Minibinder substitutions against a Synergistales nucleotidyltransferase domain

The starting design is a 92-residue minibinder that lies across two helices and a short strand of its target, a polymerase beta nucleotidyltransferase domain-containing protein from Synergistales.

Target sequence: MPESRVQKLQTFFMGEENVRLAFLIGSFAAGTARPDSDVDVAVLFGRVPDYMDVLGLRDRLSVLMEREADLVVLNDAGPVIRMQVLKTGIRLRAEQGAYEKFFVRTVNEYDDLKQIRAPIEEAVLRKKIYA

Starting design: MPIFIARKLKKGLSREEVEEKLKELVREVTGSEELVNANALAYSPKGEDGNPRVAAQMEPEVQLKSKLSAEELAEKMKEFLKENFEEVREIN

Predicted structure:
């Protein structure tokens, strides 16, 4: 029985010891992929990987998926990128509790950047009364 | 799939009741128990406003198991939140 692309990636990430959280992102997650589309994933590592570990993982993904793979390292990503991953990404792997922690932290940091200011009640409605 | 912030749980409701209602919504749109733990309850005890709030999303993964479009699923989440909270906004 052929394994779906998502199932194939889920099985792959089960064997990746240092991966805490992984998402399918980009055109494959959006359902807009073409036959020649790259496969894009986002990964949160337990221990921050060195450069060669990231390249090695990307290469193994390329072999698995028979196409170019791109990898976003969530450990280094700002809240804008992390929020985009939450809005569009399909969860491939999550250690117990990791998704929830990532979600809460990302939303809080993103919302803080956008800053929801309390309404400012100015004295403008009273600025001339006591003249 | 948009993410919403909700505040001020409507009178007479508990967090537990709203969580169970959300699981029922996910069952309805997917026909499955598999995704019922949509990660709808993100609480922010901090931030500039200092008040706790709920962040909620119909996870993009739900589309894989639902006949509804992304837009329809997002509207169902928005309607769900408006039924249970006094204040609902989308994070842009």
């Amino acid at each position: 029985m052929p394994e779906s692309r998502v199932q194939k990636l889920q099985t792959f990430f089960m064997g990746e010891e240092n991966v805490r959280l992984a998402f399918l992102i980009g055109s494959f997650a959006a359902g807009t992929a073409r036959p020649d589309s790259d496969v894009d994933v986002a990964v949160l590592f337990g221990r921050v990987p060195d450069y060669m570990d990231v390249l090695g993982l990307r290469d193994r993904l390329s072999v698995l998926m028979e196409r170019e793979a791109d990898l976003v390292v969530l450990n280094d990503a700002g809240p804008v990128i992390r929020m985009q991953v939450l809005k569009t990404g399909i969860r491939l792997r999550a250690e117990q509790g990791a998704y929830e922690k990532f979600f809460v932290r990302t939303v809080n940091e993103y919302d803080d950047l956008k800053q929801i200011r309390a309404p400012i009640e100015e004295a403008v409605l009273r600025k001339k009364i006591y003249a | 799939m948009p993410i919403f912030i909700a505040r001020k749980l409507k009178k007479g409701l508990s967090r537990e009741e709203v969580e169970e209602k959300l699981k029922e919504l996910v069952r309805e749109v997917t026909g499955s128990e598999e995704l019922v733990n949509a990660n709808a309850l993100a609480y922010s005890p901090k931030g500039e406003d200092g008040n706790p709030r709920v962040a909620a999303q119909m996870e993009p993964e739900v589309q894989l198991k639902s006949k509804l479009s992304a837009e329809e699923l997002a509207e169902k989440m928005k309607e769900f939140l408006k039924e249970n909270f006094e204040e609902v906004r989308e994070i842009n």

Binder I3, A42, A55 and I91 cover a hydrophobic patch formed by target M83, L86, F103, V104, V107 and Y110. On one side, binder R53 and R89 pair with target D111. On the other, binder P60, E61 and L64 rest along target T88 to I90, and binder E59 pairs with target R91. All structures here are predictions, and every binding outcome is computed from them, not measured.

Candidate 1. The substitutions are Q to L at position 57 and L to F at position 64. Loop residue Q57 hydrogen-bonds to the backbone of target L86 and touches F103, while L64, in helix 2, meets target I90. For this variant, predicted binding deteriorates sharply, and no reliable placement emerges. Leucine cannot make the glutamine's hydrogen bond and phenylalanine may be too bulky, but the two effects cannot be separated.

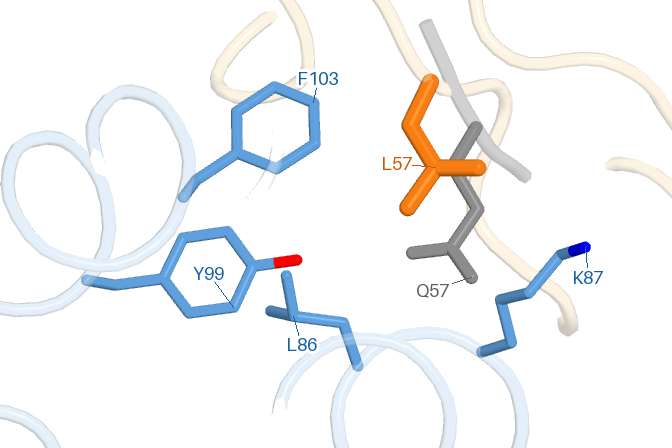
Q to L at position 57 near target L86, K87, Y99 and F103, with the old side chain gray, the new one orange and target residues blue. Only one of the repeated predictions is pictured each time, with dashes for its possible hydrogen bonds; some don't hold up in repeat predictions, and the text doesn't count them.

Candidate 2. The substitution is A to V at position 55, in strand 2, where alanine touches target F103 and V107. Computed binding is essentially unaltered, so the starting design remains the best design so far. Valine also reaches target V104, but binder A42 loses contact with F103, which may cancel the gain.

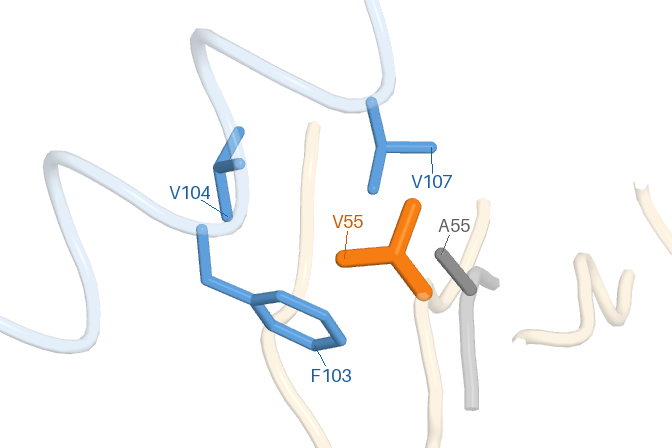
A to V at position 55, with target F103, V104 and V107.

Candidate 3. The substitutions are A to L at position 55, facing target F103 and V107, and M to F at position 77, a helix 3 site with no consistent target contact. The pair is a predicted winner for binding and becomes the best design so far. L55 adds target V104, binder I3 gains target V107, and binder I5 gains target D111. Leucine may fill the patch better than valine, which meets the same residues. F77 stays off the interface but could contribute through the fold.

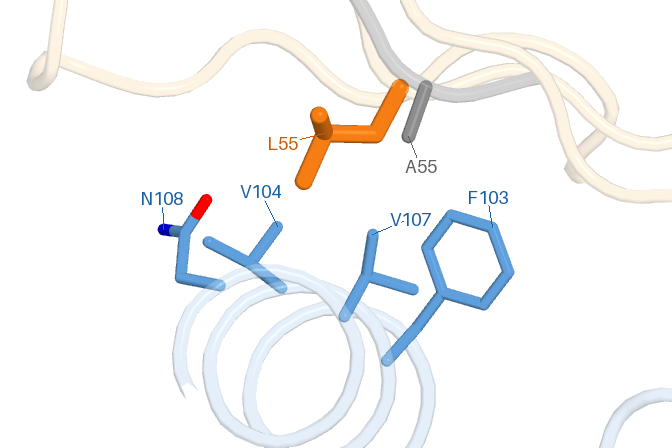
A to L at position 55, with target F103, V104, V107 and N108.

Candidate 4. The substitutions are A to I at position 56 and E to D at position 61. A56, in strand 2, grazes target F103, and E61, in helix 2, grazes target I90. The modelled effect on binding is severely detrimental, leaving no dependable arrangement of the complex. Such light contacts do not explain this, though the larger isoleucine could disturb the binder's own packing.

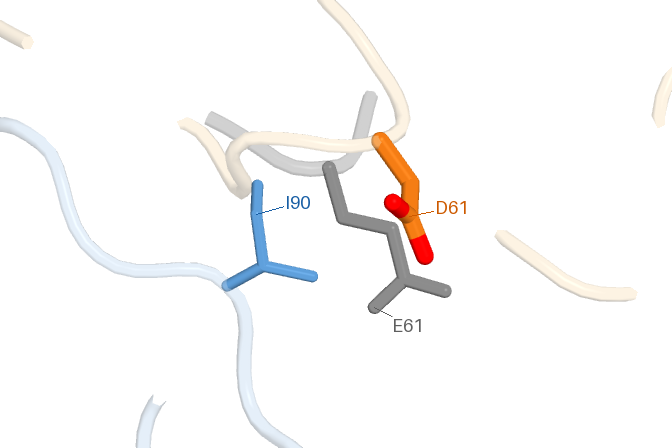
E to D at position 61 near target I90, with the variant laid onto the earlier design's pose.

Candidate 5. The substitutions are A to L at position 42 and R to K at position 53. Loop residue A42 touches target F103, while R53, in strand 2, hydrogen-bonds to target N108 and forms a salt bridge with D111. This variant is predicted to be better able to bind, and both substitutions carry forward. L42 spans target E100, F103 and V104, and K53 keeps the hydrogen bond without the salt bridge. Binder A40 gains target F103 as binder N39 leaves target Y99. Fuller coverage of the hydrophobic patch is a plausible cause, though neither substitution is tested alone.

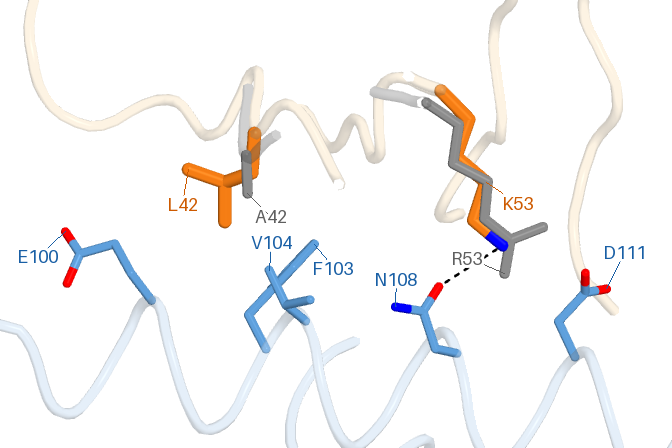
A to L at position 42 and R to K at position 53, with target E100, F103, V104, N108 and D111.

Candidate 6. The substitutions, both in loops, are M to Q at position 1 and S to A at position 44. M1 makes a backbone-to-backbone hydrogen bond with target K87, and S44 brushes target N108. After these changes, the predicted affinity is lower than that of the best design so far. Q1 keeps the bond, but A44 has no lasting contact, the binder shifts, and its A40 leaves target F103. Either original side chain may help seat the binder.

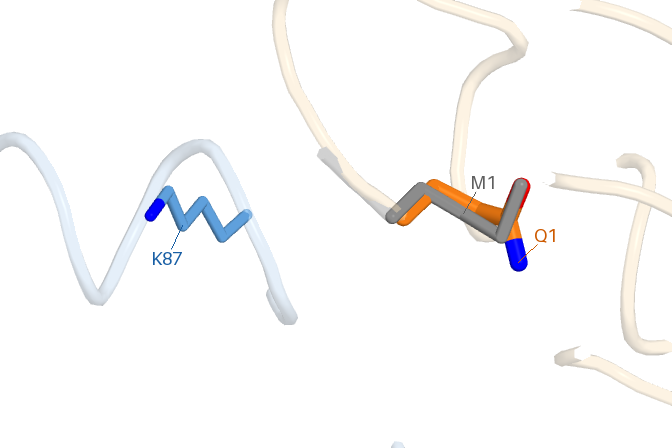
M to Q at position 1, with target K87.

Candidate 7. The substitutions are M to S at position 1, whose backbone bonds to target K87, and I to M at position 3. I3 sits in a loop among target M83, L86, K87, F103 and V107. For this variant, modelled binding deteriorates greatly, and the binder's position becomes uncertain. Flexible methionine may fill this hollow less well than branched isoleucine, although the serine could share responsibility.

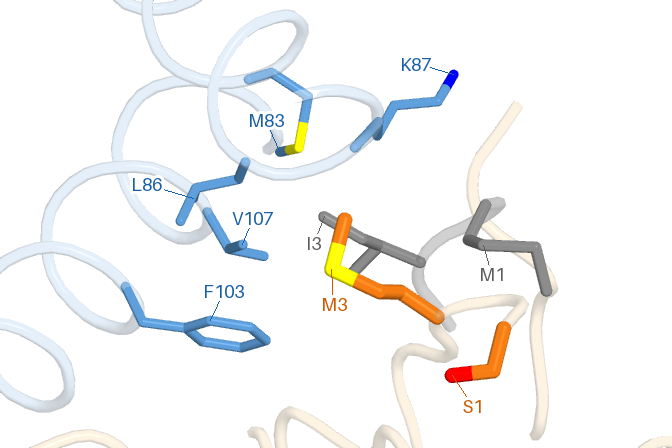
I to M at position 3 and M to S at position 1, with target M83, L86, K87, F103 and V107.

Candidate 8. The substitutions are P to A at position 60 and R to E at position 89. P60, in helix 2, rests against target T88 and G89, while R89, in strand 3, forms a salt bridge with target D111. Computed binding is much weaker. A60 only skims target G89 and I90, and E89 finds no partner. The binder shifts, its Q57 gaining a hydrogen bond to target Y99 while its I3 and A40 lose hydrophobic contacts. Repulsion from D111 and loss of the proline's fit are both plausible causes.

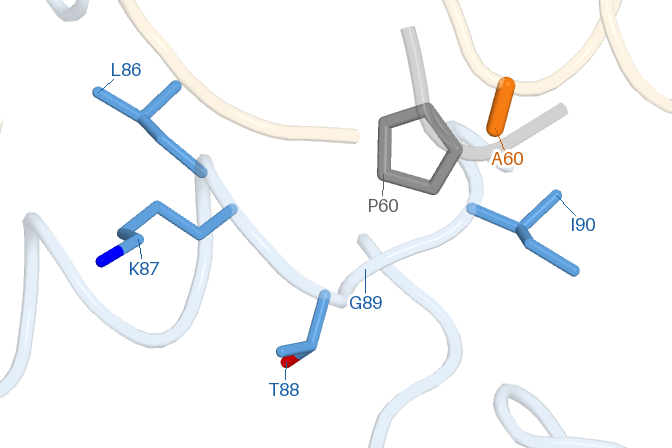
P to A at position 60, with target L86, K87, T88, G89 and I90.

Candidate 9. The substitutions are S to H at position 44, which brushes target N108, and L to I at position 64, which meets target I90. The pair is a predicted loser for binding. H44 touches target V104 and hydrogen-bonds to N108, and I64 still meets I90. However, binder A40 loses target F103 and binder L42 loses V104, so the histidine may gain contacts at its neighbors' expense.

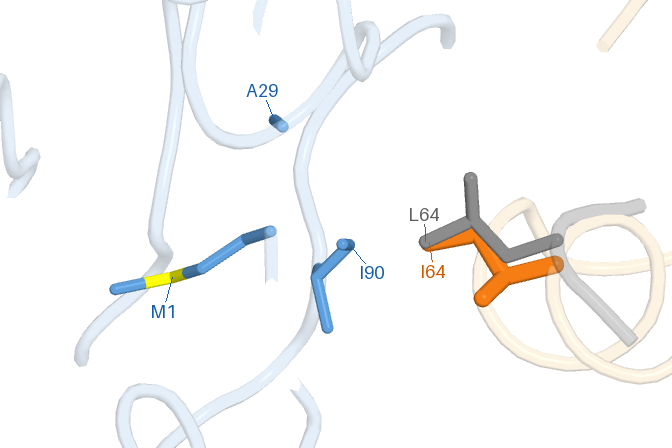
L to I at position 64, with target M1, A29 and I90.

Candidate 10. The substitutions are K to I at position 53, which hydrogen-bonds to target N108, and again L to I at position 64, beside target I90. The expected effect on binding is detrimental. I53 falls out of regular contact, while I64 retains I90. The lost hydrogen bond may matter, but I64 is common to this candidate and the previous one and may carry its own cost.

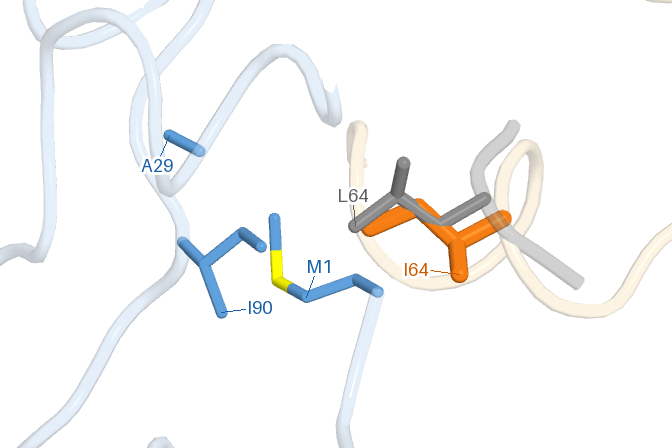
L to I at position 64 in this candidate, with target M1, A29 and I90.

Candidate 11. The substitutions are M to N at position 1 and Q to M at position 57. M1 bonds to the backbone of target K87, and Q57 bonds to that of target L86 and touches F103. This variant is predicted to be far less able to bind. N1 only grazes K87, and M57 lies against L86, K87 and F103 without the hydrogen bond. Binder A38 and E59 gain bonds to target R91 and Y99 respectively, but binder I3 leaves L86 and binder I91 loses its bond to K87. Together with candidate 1, this suggests that nonpolar contact cannot replace the glutamine's bond, though neither candidate isolates it.

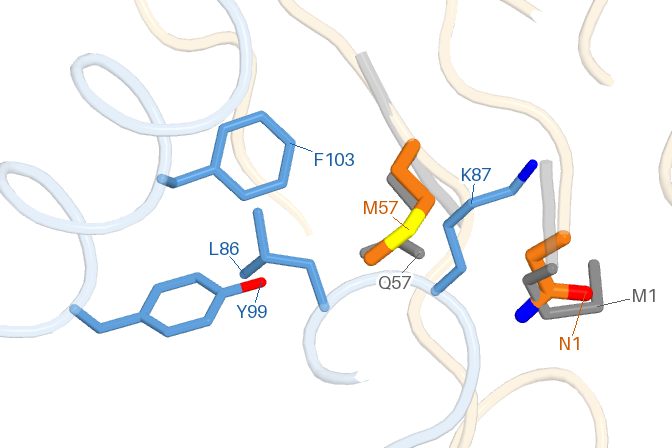
Q to M at position 57 and M to N at position 1, with target L86, K87, Y99 and F103.

Candidate 12. The substitutions are E to L at position 48, a loop site lightly touching target Q115, and R to N at position 89, the partner of target D111. After these changes, the computed affinity is much lower. L48 lies against target D112 and Q115, N89 has no persistent contact, and binder I3 and I91 both leave target M83. As in candidate 8, the salt bridge disappears, which suggests that this position needs a positive charge.

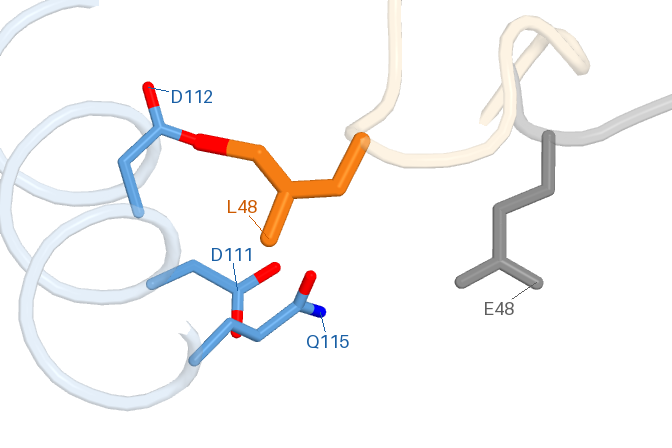
E to L at position 48, with target D111, D112 and Q115 and the old binder laid onto the new pose.

Candidate 13. The substitutions are P to T at position 60, against target T88 and G89, and I to K at position 91. Loop residue I91 contacts target M83 and Y110, and its backbone hydrogen-bonds to target K87. For this variant, predicted binding deteriorates steeply, with no trustworthy docking. A charge on this hydrophobic surface is probably costly, and losing the proline may add to that.

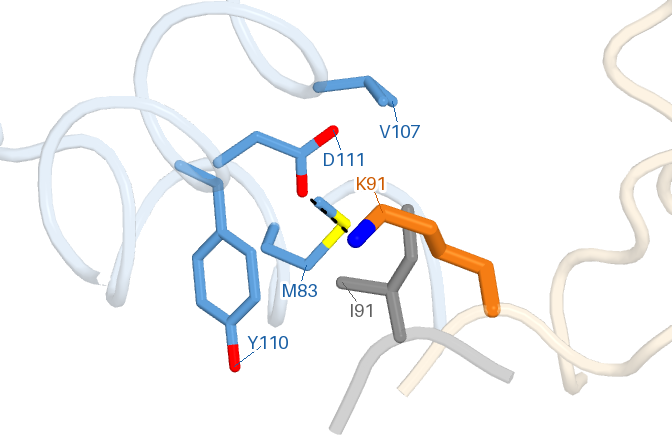
I to K at position 91, with target M83, V107, Y110 and D111.

Candidate 14. The substitutions are S to L at position 44, near target N108, and L to M at position 64, against target I90. Computed binding is weaker. L44 reaches target V104, M64 keeps I90, and binder N39 gains a hydrogen bond to target E100. Binder A40 loses target F103, as with alanine and histidine at position 44, so serine may help position this part of the binder. The change at position 64 could also count.

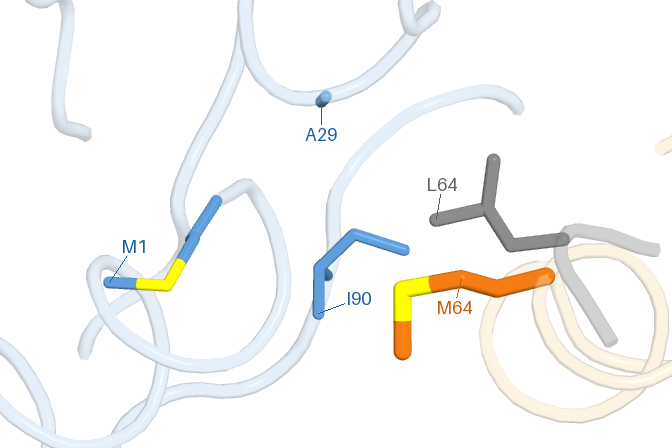
L to M at position 64, with target M1, A29 and I90.

Candidate 15. The substitution is E to T at position 59, a loop site that forms a salt bridge with target R91. It is a predicted winner for binding and becomes the best design so far. T59 only brushes target R91 and Y99, but binder E61 now lies against R91, takes over the salt bridge and hydrogen-bonds to its backbone. Binder I91 loses its bond to target K87. Removing one glutamate apparently lets a better-placed one engage the arginine.

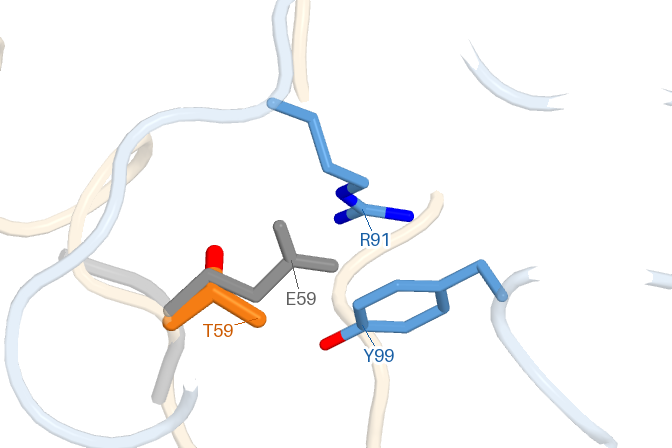
E to T at position 59, with target R91 and Y99.

Candidate 16. The substitutions are I to A at position 3, which contacts target M83, L86, F103 and V107, and L to P at position 55, which contacts target F103, V104 and V107. The modelled effect on binding is strongly detrimental, and no credible complex results. Both changes remove hydrophobic bulk from the center of the interface, and proline probably also disrupts strand 2.

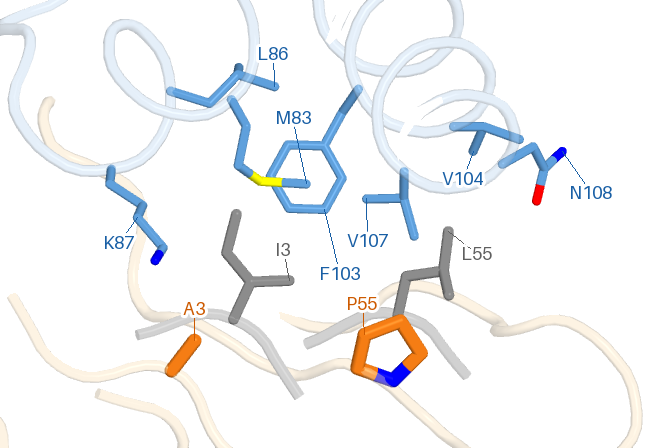
I to A at position 3 and L to P at position 55, with target M83, L86, K87, F103, V104, V107 and N108.

The best design overall is candidate 15, which carries L42, K53, L55, T59 and F77. It has a confidently modelled interface and is predicted to bind far better than the starting design.

Final design: MPIFIARKLKKGLSREEVEEKLKELVREVTGSEELVNANALLYSPKGEDGNPKVLAQMTPEVQLKSKLSAEELAEKFKEFLKENFEEVREIN

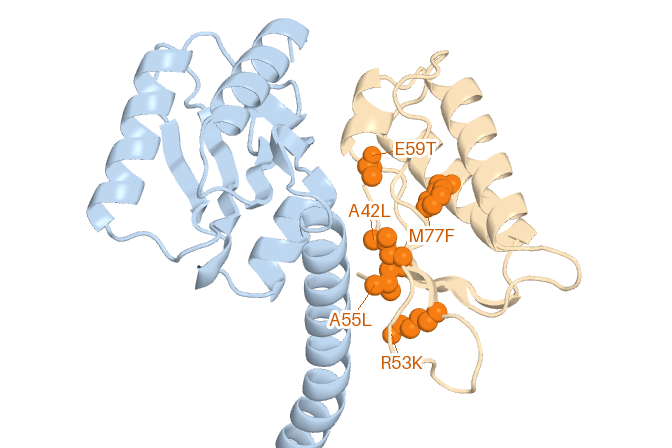
The whole final complex, with the target pale blue, the binder pale orange and side chains that differ from the start as orange spheres.

The predictions favor aliphatic side chains over the target's hydrophobic patch: leucine at binder positions 42 and 55 against F103 and V104, and isoleucine at positions 3 and 91 against M83 and its neighbors. Around that center, they favor binder Q57 bonding to the backbone of target L86, binder P60 against target T88 and G89, and binder R89 pairing with target D111. Target R91 appears best served by binder E61, with threonine in place of a second glutamate at position 59. Backbone bonds from binder M1 and N92 to target K87 and Y110 hold the chain ends.

Most substitutions come in pairs, so individual preferences are tentative. The predictions favor keeping binder M1, S44 and L64, and they argue against shrinking or charging the hydrophobic center, putting proline in strand 2, or giving up the polar contacts at positions 57 and 89.